Target, the flagellar secretion chaperone FliS from Gammaproteobacteria: MAVQKTKAALIMEAQAADMTAHQVISLLLEGALERVGQAKYCISSGNTEDKALLFGKIIAIINGLRNSLDLAAGGEIAQNLDGLYDYMANRVGDAATTEEYAVMNEIEALLLEIKCGWDDIAMGQQQEKMTA

Starting binder, a nanobody (VHH): QVQLVESGGGLVQAGGSLRLSCAASGITLSIYDTGWYRQAPGKERELVAGIIGLGGNTYYADSVKGRFTISRDNAKNTVYLQMNSLKPEDTAVYYCAAEGLASPELKYWGQGTQVTVSS

In silico complex, binder last:
């Protein structure tokens, strides 16, 4: 499932196609998850320079996700997501003062939960409120 | 189909400035992880700076923080690298690259532009 969705996203990125807001957010979530995986590898292998760059990329993507929220139209769900993204960005930014691998696992779990809810948008519910 | 075209390289004295440009066609840079890489003779290519996603959030290698600034003009589909306080150690071929957000294997490279900083 994730592999098939990733291929479709790859094709759309490669073709510079017009993307819906839902597709753009899905790509950002996938991009963050990809970089979290890479960061975990860098932590395990002692590659501190690439790790630091990946943390920066993860924070940048999370801030992009945060900036995509329509707080006026998205109601409580958008406000909860805004707070969650803020928490996550700060958590990654402070990772050096804690266990970095544990932080990456926490961020991965949060991103997966958010992505799971986002990908269920085919049911046609709350997404209109969150991304306007 | 996809092209990244760098420009703005050249010879400059230490302490000087250069501005590199990377114009893209065939992809929309605002939905890519777009960055500048450099490769000095005998060294591996290294990431210098990048700009990612719709918000245009940026990230930098420690060696260039405070001296280089990356920016993007979405209307022109172009990424810039403003390089200030240049040092001889910055001498390299600079490459623009665009990487898929979810698909790092989808990576497009420019042909590179030479930057030479004389002491």
């Amino acid at each position: 499932m994730a592999v098939q969705k990733t291929k479709a996203a790859l094709i759309m990125e490669a073709q510079a196609a017009d993307m819906t807001a839902h597709q753009v957010i899905s790509l950002l979530l996938e991009g963050a998850l990809e970089r979290v995986g890479q960061a975990k590898y860098c932590i395990s292998s002692g590659n501190t320079e690439d790790k630091a760059l990946l943390f920066g990329k993860i924070i940048a993507i999370i801030n992009g996700l945060r900036n995509s929220l329509d707080l006026a139209a998205g109601g409580e769900i958008a406000q909860n997501l805004d707070g969650l993204y803020d928490y996550m960005a700060n958590r990654v930014g402070d990772a050096a003062t804690t266990e970095e691998y544990a932080v990456m696992n926490e961020i991965e779990a949060l991103l997966l939960e958010i992505k799971c809810g986002w990908d269920d948008i085919a049911m046609g519910q709350q997404q209109e409120k969150m991304t306007a | 189909q996809v092209q990244l075209v760098e420009s703005g390289g050249g010879l400059v004295q230490a302490g000087g400035s250069l501005r590199l440009s990377c114009a893209a066609s065939g992809i929309t840079l605002s939905i890519y992880d777009t960055g500048w890489y450099r490769q000095a003779p005998g060294k591996e290519r290294e990431l210098v700076a990048g700009i990612i996603g719709l918000g245009g959030n940026t990230y930098y290698a420690d060696s260039v923080k405070g001296r280089f600034t990356i920016s993007r003009d979405n209307a022109k589909n172009t990424v810039y690298l403003q390089m200030n306080s240049l040092k001889p150690e910055d001498t390299a071929v600079y490459y623009c690259a665009a990487e898929g957000l979810a698909s790092p294997e989808l990576k497009y490279w420019g042909q590179g532009t030479q930057v030479t900083v004389s002491s």

The site is a helical face of FliS where a hydrophobic patch (Val24, Leu27, Leu28, Ala60, Ile61) adjoins the basic residues Arg35 and Lys57. The nanobody starts with Ile52, Leu54 and Leu101 on the patch, and with Asp33 and Glu99 making salt bridges beside it. Numbering is sequential along each chain and follows no antibody scheme. All structures and binding effects here come from computation, not experiment.

The first design carries Y32K in CDR1, and predicted affinity is essentially unchanged. Tyr32 rests against target Glu13, whereas lysine forms a salt bridge with it and hydrogen-bonds to its backbone. The charge pair may only repay the lost aromatic packing. The starting sequence remains the working design.

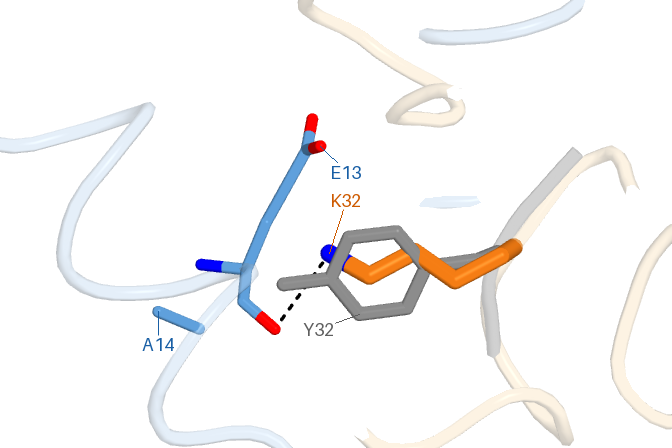
Y32K beside target Glu13 and Ala14, with the old side chain gray, the new one orange and target residues blue. Dashes in these pictures mark polar contacts in a single prediction; the text counts only contacts that most of the models share.

N57G, in CDR2, is expected to enhance affinity. Asn57 leans on target Ala60, while glycine makes a backbone-to-backbone hydrogen bond with it. The pose shifts, and binder Leu54 reaches target Leu28. Removing the side chain probably lets the loop settle closer to the helix. This becomes the working design.

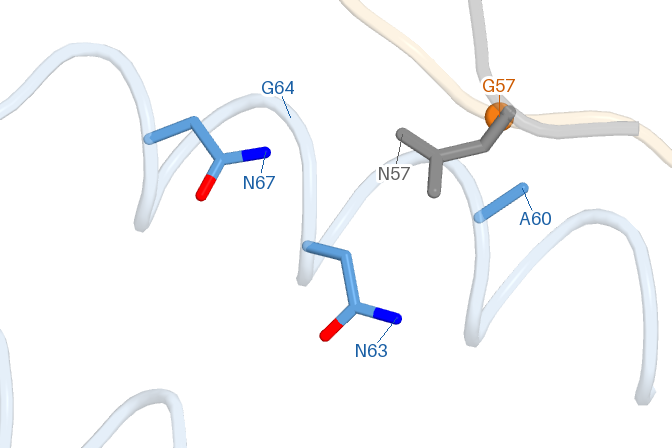
N57G near target Ala60, Asn63, Gly64 and Asn67.

With D33E, G55N and P104I, predicted affinity falls. Glu33 keeps the salt bridge to target Arg35 but loses the one to Lys57. In CDR3, Ile104 only grazes target Glu34, where proline was seated. Asn55 gains contact with target Asn67 and Ser68, apparently too little to compensate. None is kept.

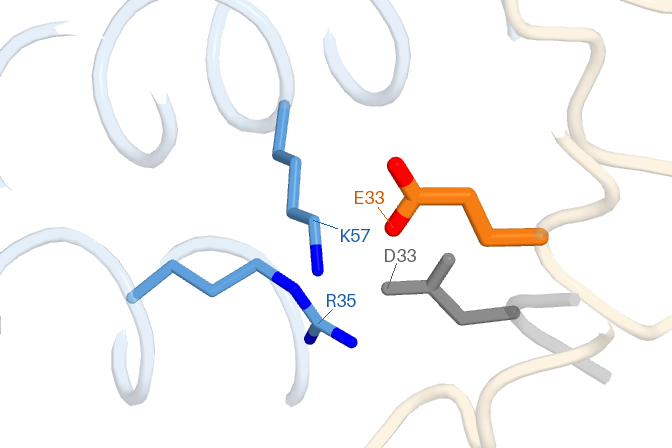
D33E with target Arg35 and Lys57.

Combining G56L, A102L and P104A is expected to reduce affinity sharply. No reliable pose emerges, so the new contacts are unknown. Previously, binder Gly56 lay near target Ala60 and Gly64, Ala102 against target Glu30, and Pro104 against target Glu34. The leucines may lack room, or CDR3 may need proline's rigidity. The working design stands.

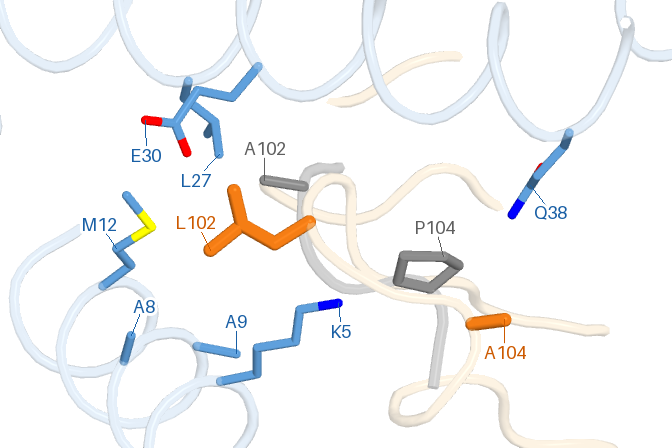
A102L and P104A amid target residues including Lys5, Leu27, Glu30 and Gln38.

With D33Q, G55Y and K107Q, predicted affinity rises sharply. Gly55 in CDR2 hardly met the target, but tyrosine spreads across its Val24, Ile25, Leu28, Gly64, Asn67 and Ser68, plausibly filling a hollow between helices. Gln33 trades salt bridges for hydrogen bonds to target Arg35 and the Lys57 backbone, and Gln107 merely brushes that lysine. Tyrosine looks the likeliest contributor, though this design cannot separate them. All three enter the working design.

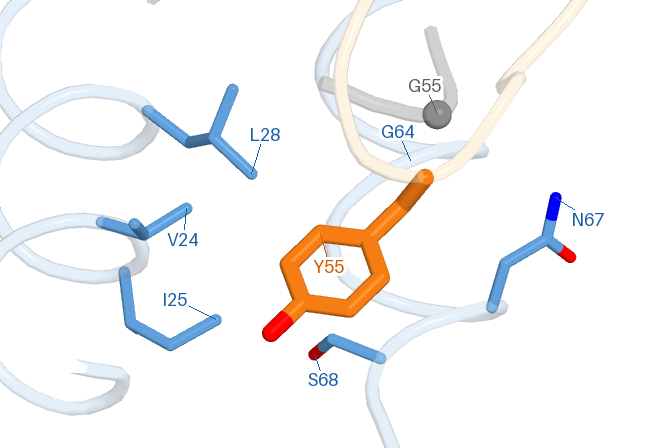
G55Y among target Val24, Ile25, Leu28, Gly64, Asn67 and Ser68.

Y59L, in CDR2, brings a large fall in predicted affinity. Tyr59 covers target Gly56, Ile59 and Ala60, while leucine exchanges Ile59 for Lys57. The pose moves, and the nanobody's N-terminus loses its contacts. A flat ring probably suits the helix surface exposed at glycine better than a branched chain does, and Tyr59 stays.

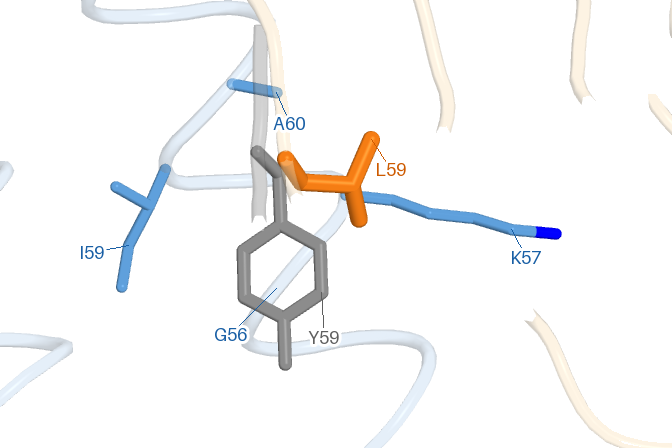
Y59L against target Gly56, Lys57, Ile59 and Ala60.

Next come L54I, Y55G and G57T, all in CDR2, and predicted affinity drops steeply. The complex cannot be modelled with confidence. The mutations remove Tyr55's broad contact and put β-branched residues where the loop approached target Val24 and Ala60. Either change could hurt, and the set is discarded.

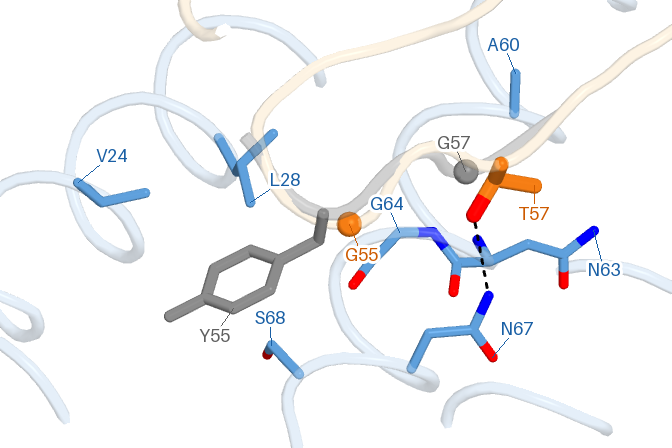
Y55G and G57T with target residues including Val24, Leu28, Ala60 and Gly64.

Together, Q33M, L54W and Y108F are expected to enhance affinity. Met33 gives up glutamine's hydrogen bonds and lies against target Lys57 and Ile61. Trp54 keeps target Val24 and adds Leu27. Phe108 in CDR3 moves from target Val3 to Lys5 and Ala9. Fuller hydrophobic coverage may explain the gain, and all three join the working design.

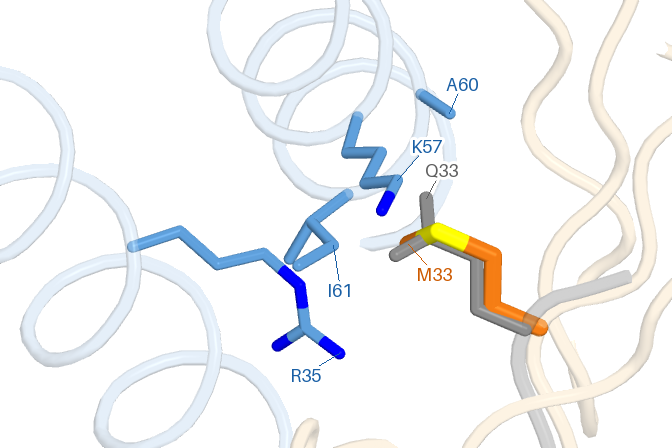
Q33M near target Arg35, Lys57, Ala60 and Ile61.

The design with I31N, G57I and E99R shows a large fall in predicted affinity and has no dependable pose. Glu99 in CDR3 paired with target Arg35 and Lys57, which would likely repel arginine. Asn31 also replaces a nonpolar contact with target Met12 and Ala16, and Ile57 adds bulk near the helix, so the cause is unresolved. All are dropped.

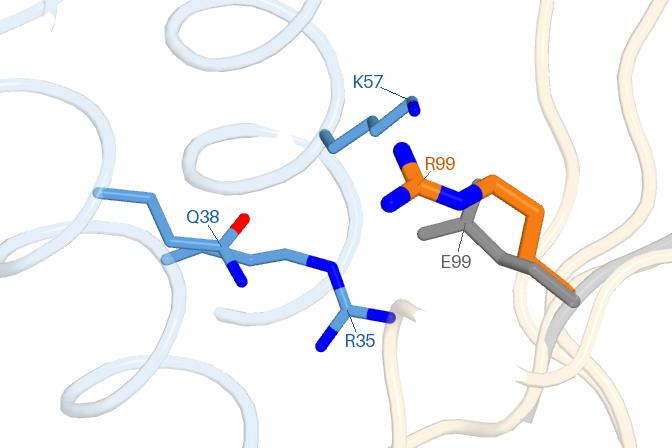
E99R laid onto the earlier design's pose, with target Arg35, Gln38 and Lys57.

Y55Q, Y59N and E99A are expected to reduce affinity greatly. The nanobody's placement is again uncertain. Both CDR2 tyrosines go, along with the salt bridges to target Arg35 and Lys57, and the smaller replacements presumably cannot do the same work. The working design is unchanged.

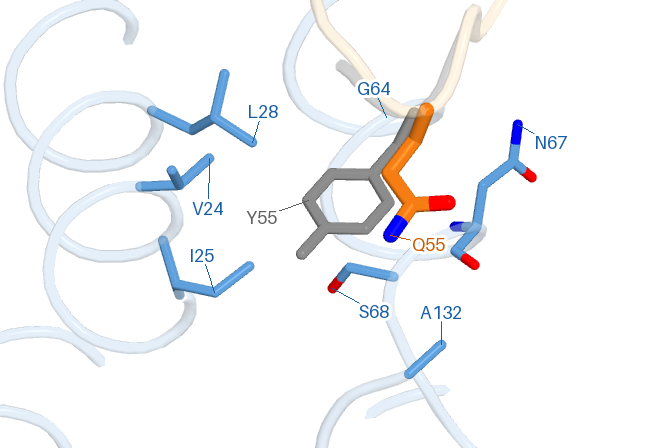
Y55Q laid onto the earlier design's pose, near target Val24, Ile25, Leu28 and Asn67.

With Y55G alone, predicted affinity falls. Glycine preserves the backbone hydrogen bond to target Asn67 but none of the ring's packing. Binder Ile52 also loses target Leu28 and Gly64, and Trp54 loses target Leu27. This isolates a contribution from the tyrosine side chain, which may also position its neighbours. Tyr55 is retained.

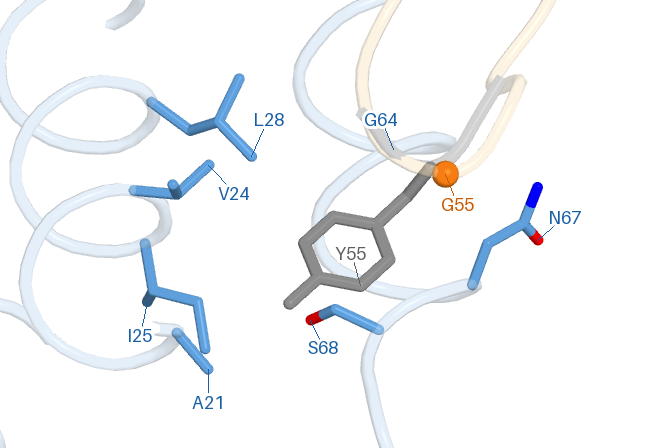
Y55G with target residues including Ala21, Val24, Leu28, Gly64 and Asn67.

For Y55S, G57Y and P104Y, predicted affinity is far lower. Tyr57 meets target Asn63, Gly64 and Asn67, and Tyr104 extends proline's contacts to target Gln38 and Leu54. However, Ser55 makes no lasting contact, and binder Ile52 again leaves target Leu28 and Gly64. Rings added elsewhere seem unable to replace the one at 55. None carries forward.

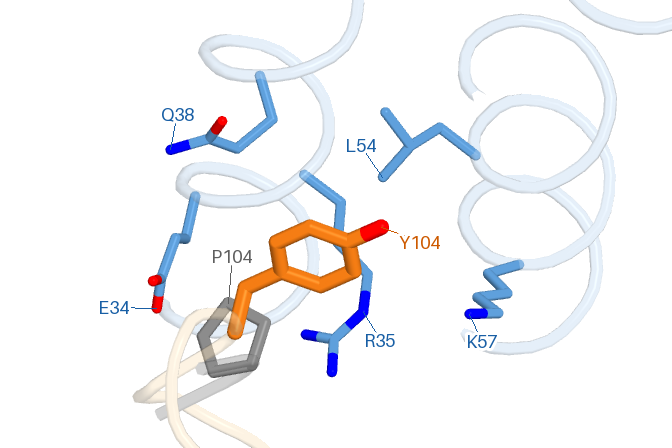
P104Y beside target Glu34, Arg35, Gln38, Leu54 and Lys57.

Introducing Y59L, P104L and L106V is expected to reduce affinity severely. Leu59 lacks tyrosine's contacts with target Gly56 and Ile59, and the shorter Val106 lets go of target Lys5 and Ala8, although Leu104 adds target Gln38. Y59L was already costly alone, so the CDR3 mutations cannot be judged. The working design holds.

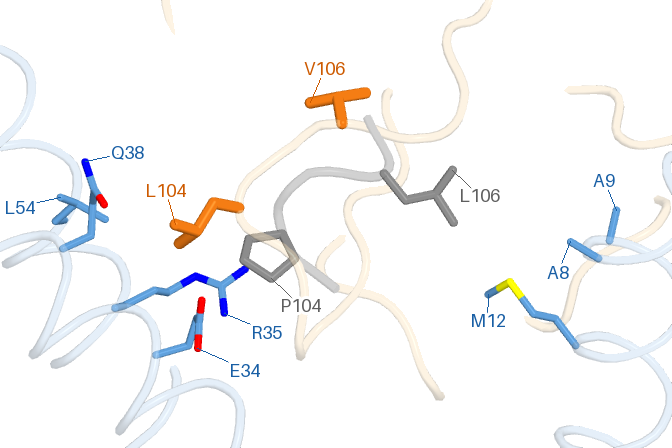
P104L and L106V with target residues including Ala8, Glu34, Arg35 and Gln38.

G57Y, T58I and L106G lower predicted affinity by a wide margin. Tyr57 lands on target Leu28, Gly64 and Ser68, a surface that Tyr55 occupies in the working design. The backbone hydrogen bond from position 58 moves from target Asn63 to Asn67, suggesting that CDR2 slips along the helix. Gly106 gives up target Lys5 and Ala8. These mutations are set aside.

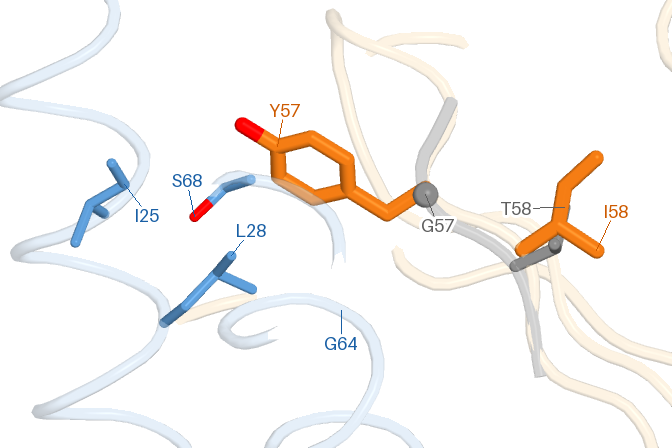
G57Y and T58I near target Ile25, Leu28, Gly64 and Ser68, with the old binder laid onto the new pose.

I31F, in CDR1, leaves predicted affinity about level. Phenylalanine keeps target Glu13 and Ala16 and swaps Met12 for Ala17, while binder Trp54 gains target Ala16 and Met19. The position seems to accept either hydrophobic shape, and Ile31 stays.

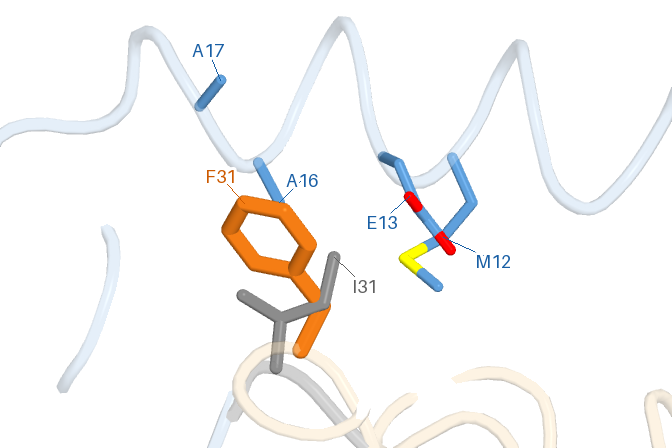
I31F alongside target Met12, Glu13, Ala16 and Ala17.

Y59R is expected to reduce affinity drastically, and no trustworthy pose is found. A flexible, charged chain is probably a poor substitute for the ring over target Gly56, Ile59 and Ala60, especially with the target's Lys57 nearby. Tyr59 remains.

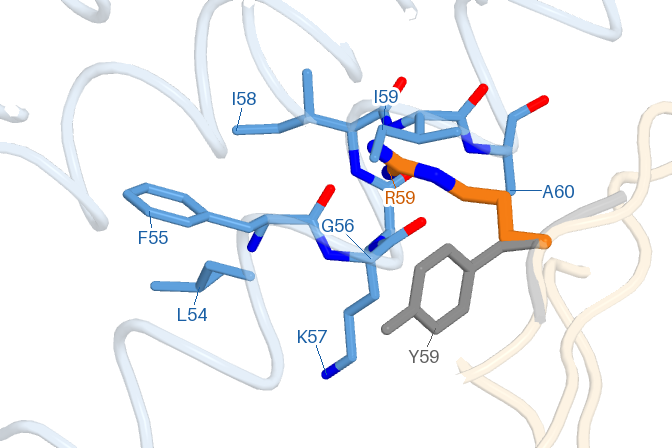
Y59R laid onto the earlier design's pose, along target Leu54 through Ala60.

With I52M in CDR2, predicted affinity holds roughly steady. Methionine retains target Leu28, Ile61 and Gly64 and loses Ala60. Similar nonpolar bulk appears sufficient here. The working design keeps Ile52.

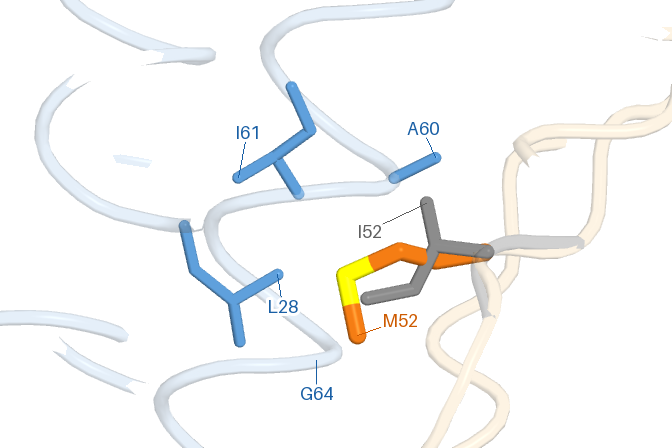
I52M facing target Leu28, Ala60, Ile61 and Gly64.

M33S, in CDR1, makes predicted affinity fall steeply. Serine loses methionine's packing against target Lys57 and Ile61 and only skims Arg35. Binder Ile52 and Ala102 also lose contacts with the hydrophobic patch, so the longer side chain may support the packing around it. Met33 is kept.

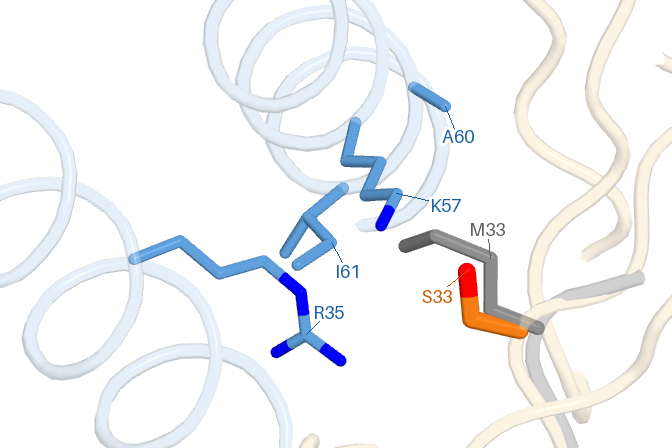
M33S near target Arg35, Lys57, Ala60 and Ile61.

The best design overall carries D33M, L54W, G55Y, N57G, K107Q and Y108F. Its interface is confidently modelled, and its predicted affinity is far above that of the start.

Final nanobody: QVQLVESGGGLVQAGGSLRLSCAASGITLSIYMTGWYRQAPGKERELVAGIIGWYGGTYYADSVKGRFTISRDNAKNTVYLQMNSLKPEDTAVYYCAAEGLASPELQFWGQGTQVTVSS

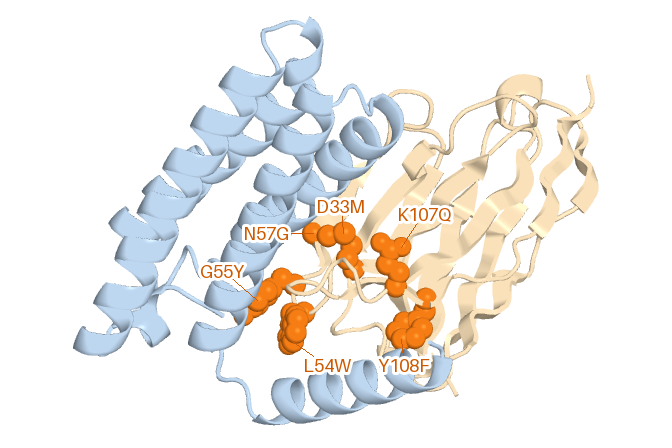
The whole final complex, with FliS pale blue, the nanobody pale orange and side chains that differ from the start as orange spheres.

The predictions favor a binder that covers the hydrophobic face of FliS with an aromatic CDR2. Single mutations give the clearest support to Tyr55 between target Leu28 and Gly64, Tyr59 over target Gly56 and Ala60, and the long, nonpolar Met33 of CDR1 against target Lys57 and Ile61. They also favor glycine over asparagine at 57. Binder positions 31 and 52 tolerate the hydrophobic alternatives tried.

Evidence from combined mutations is less direct, but is consistent with Trp54 on target Val24 and Leu27, an acid at 99 facing target Arg35 and Lys57, and keeping Ala102, Pro104 and Leu106 in CDR3. The predictions argue against very small side chains at 33 or 55, leucine or arginine at 59 and, less certainly, bulk at 56 or 57 or a positive charge at 99.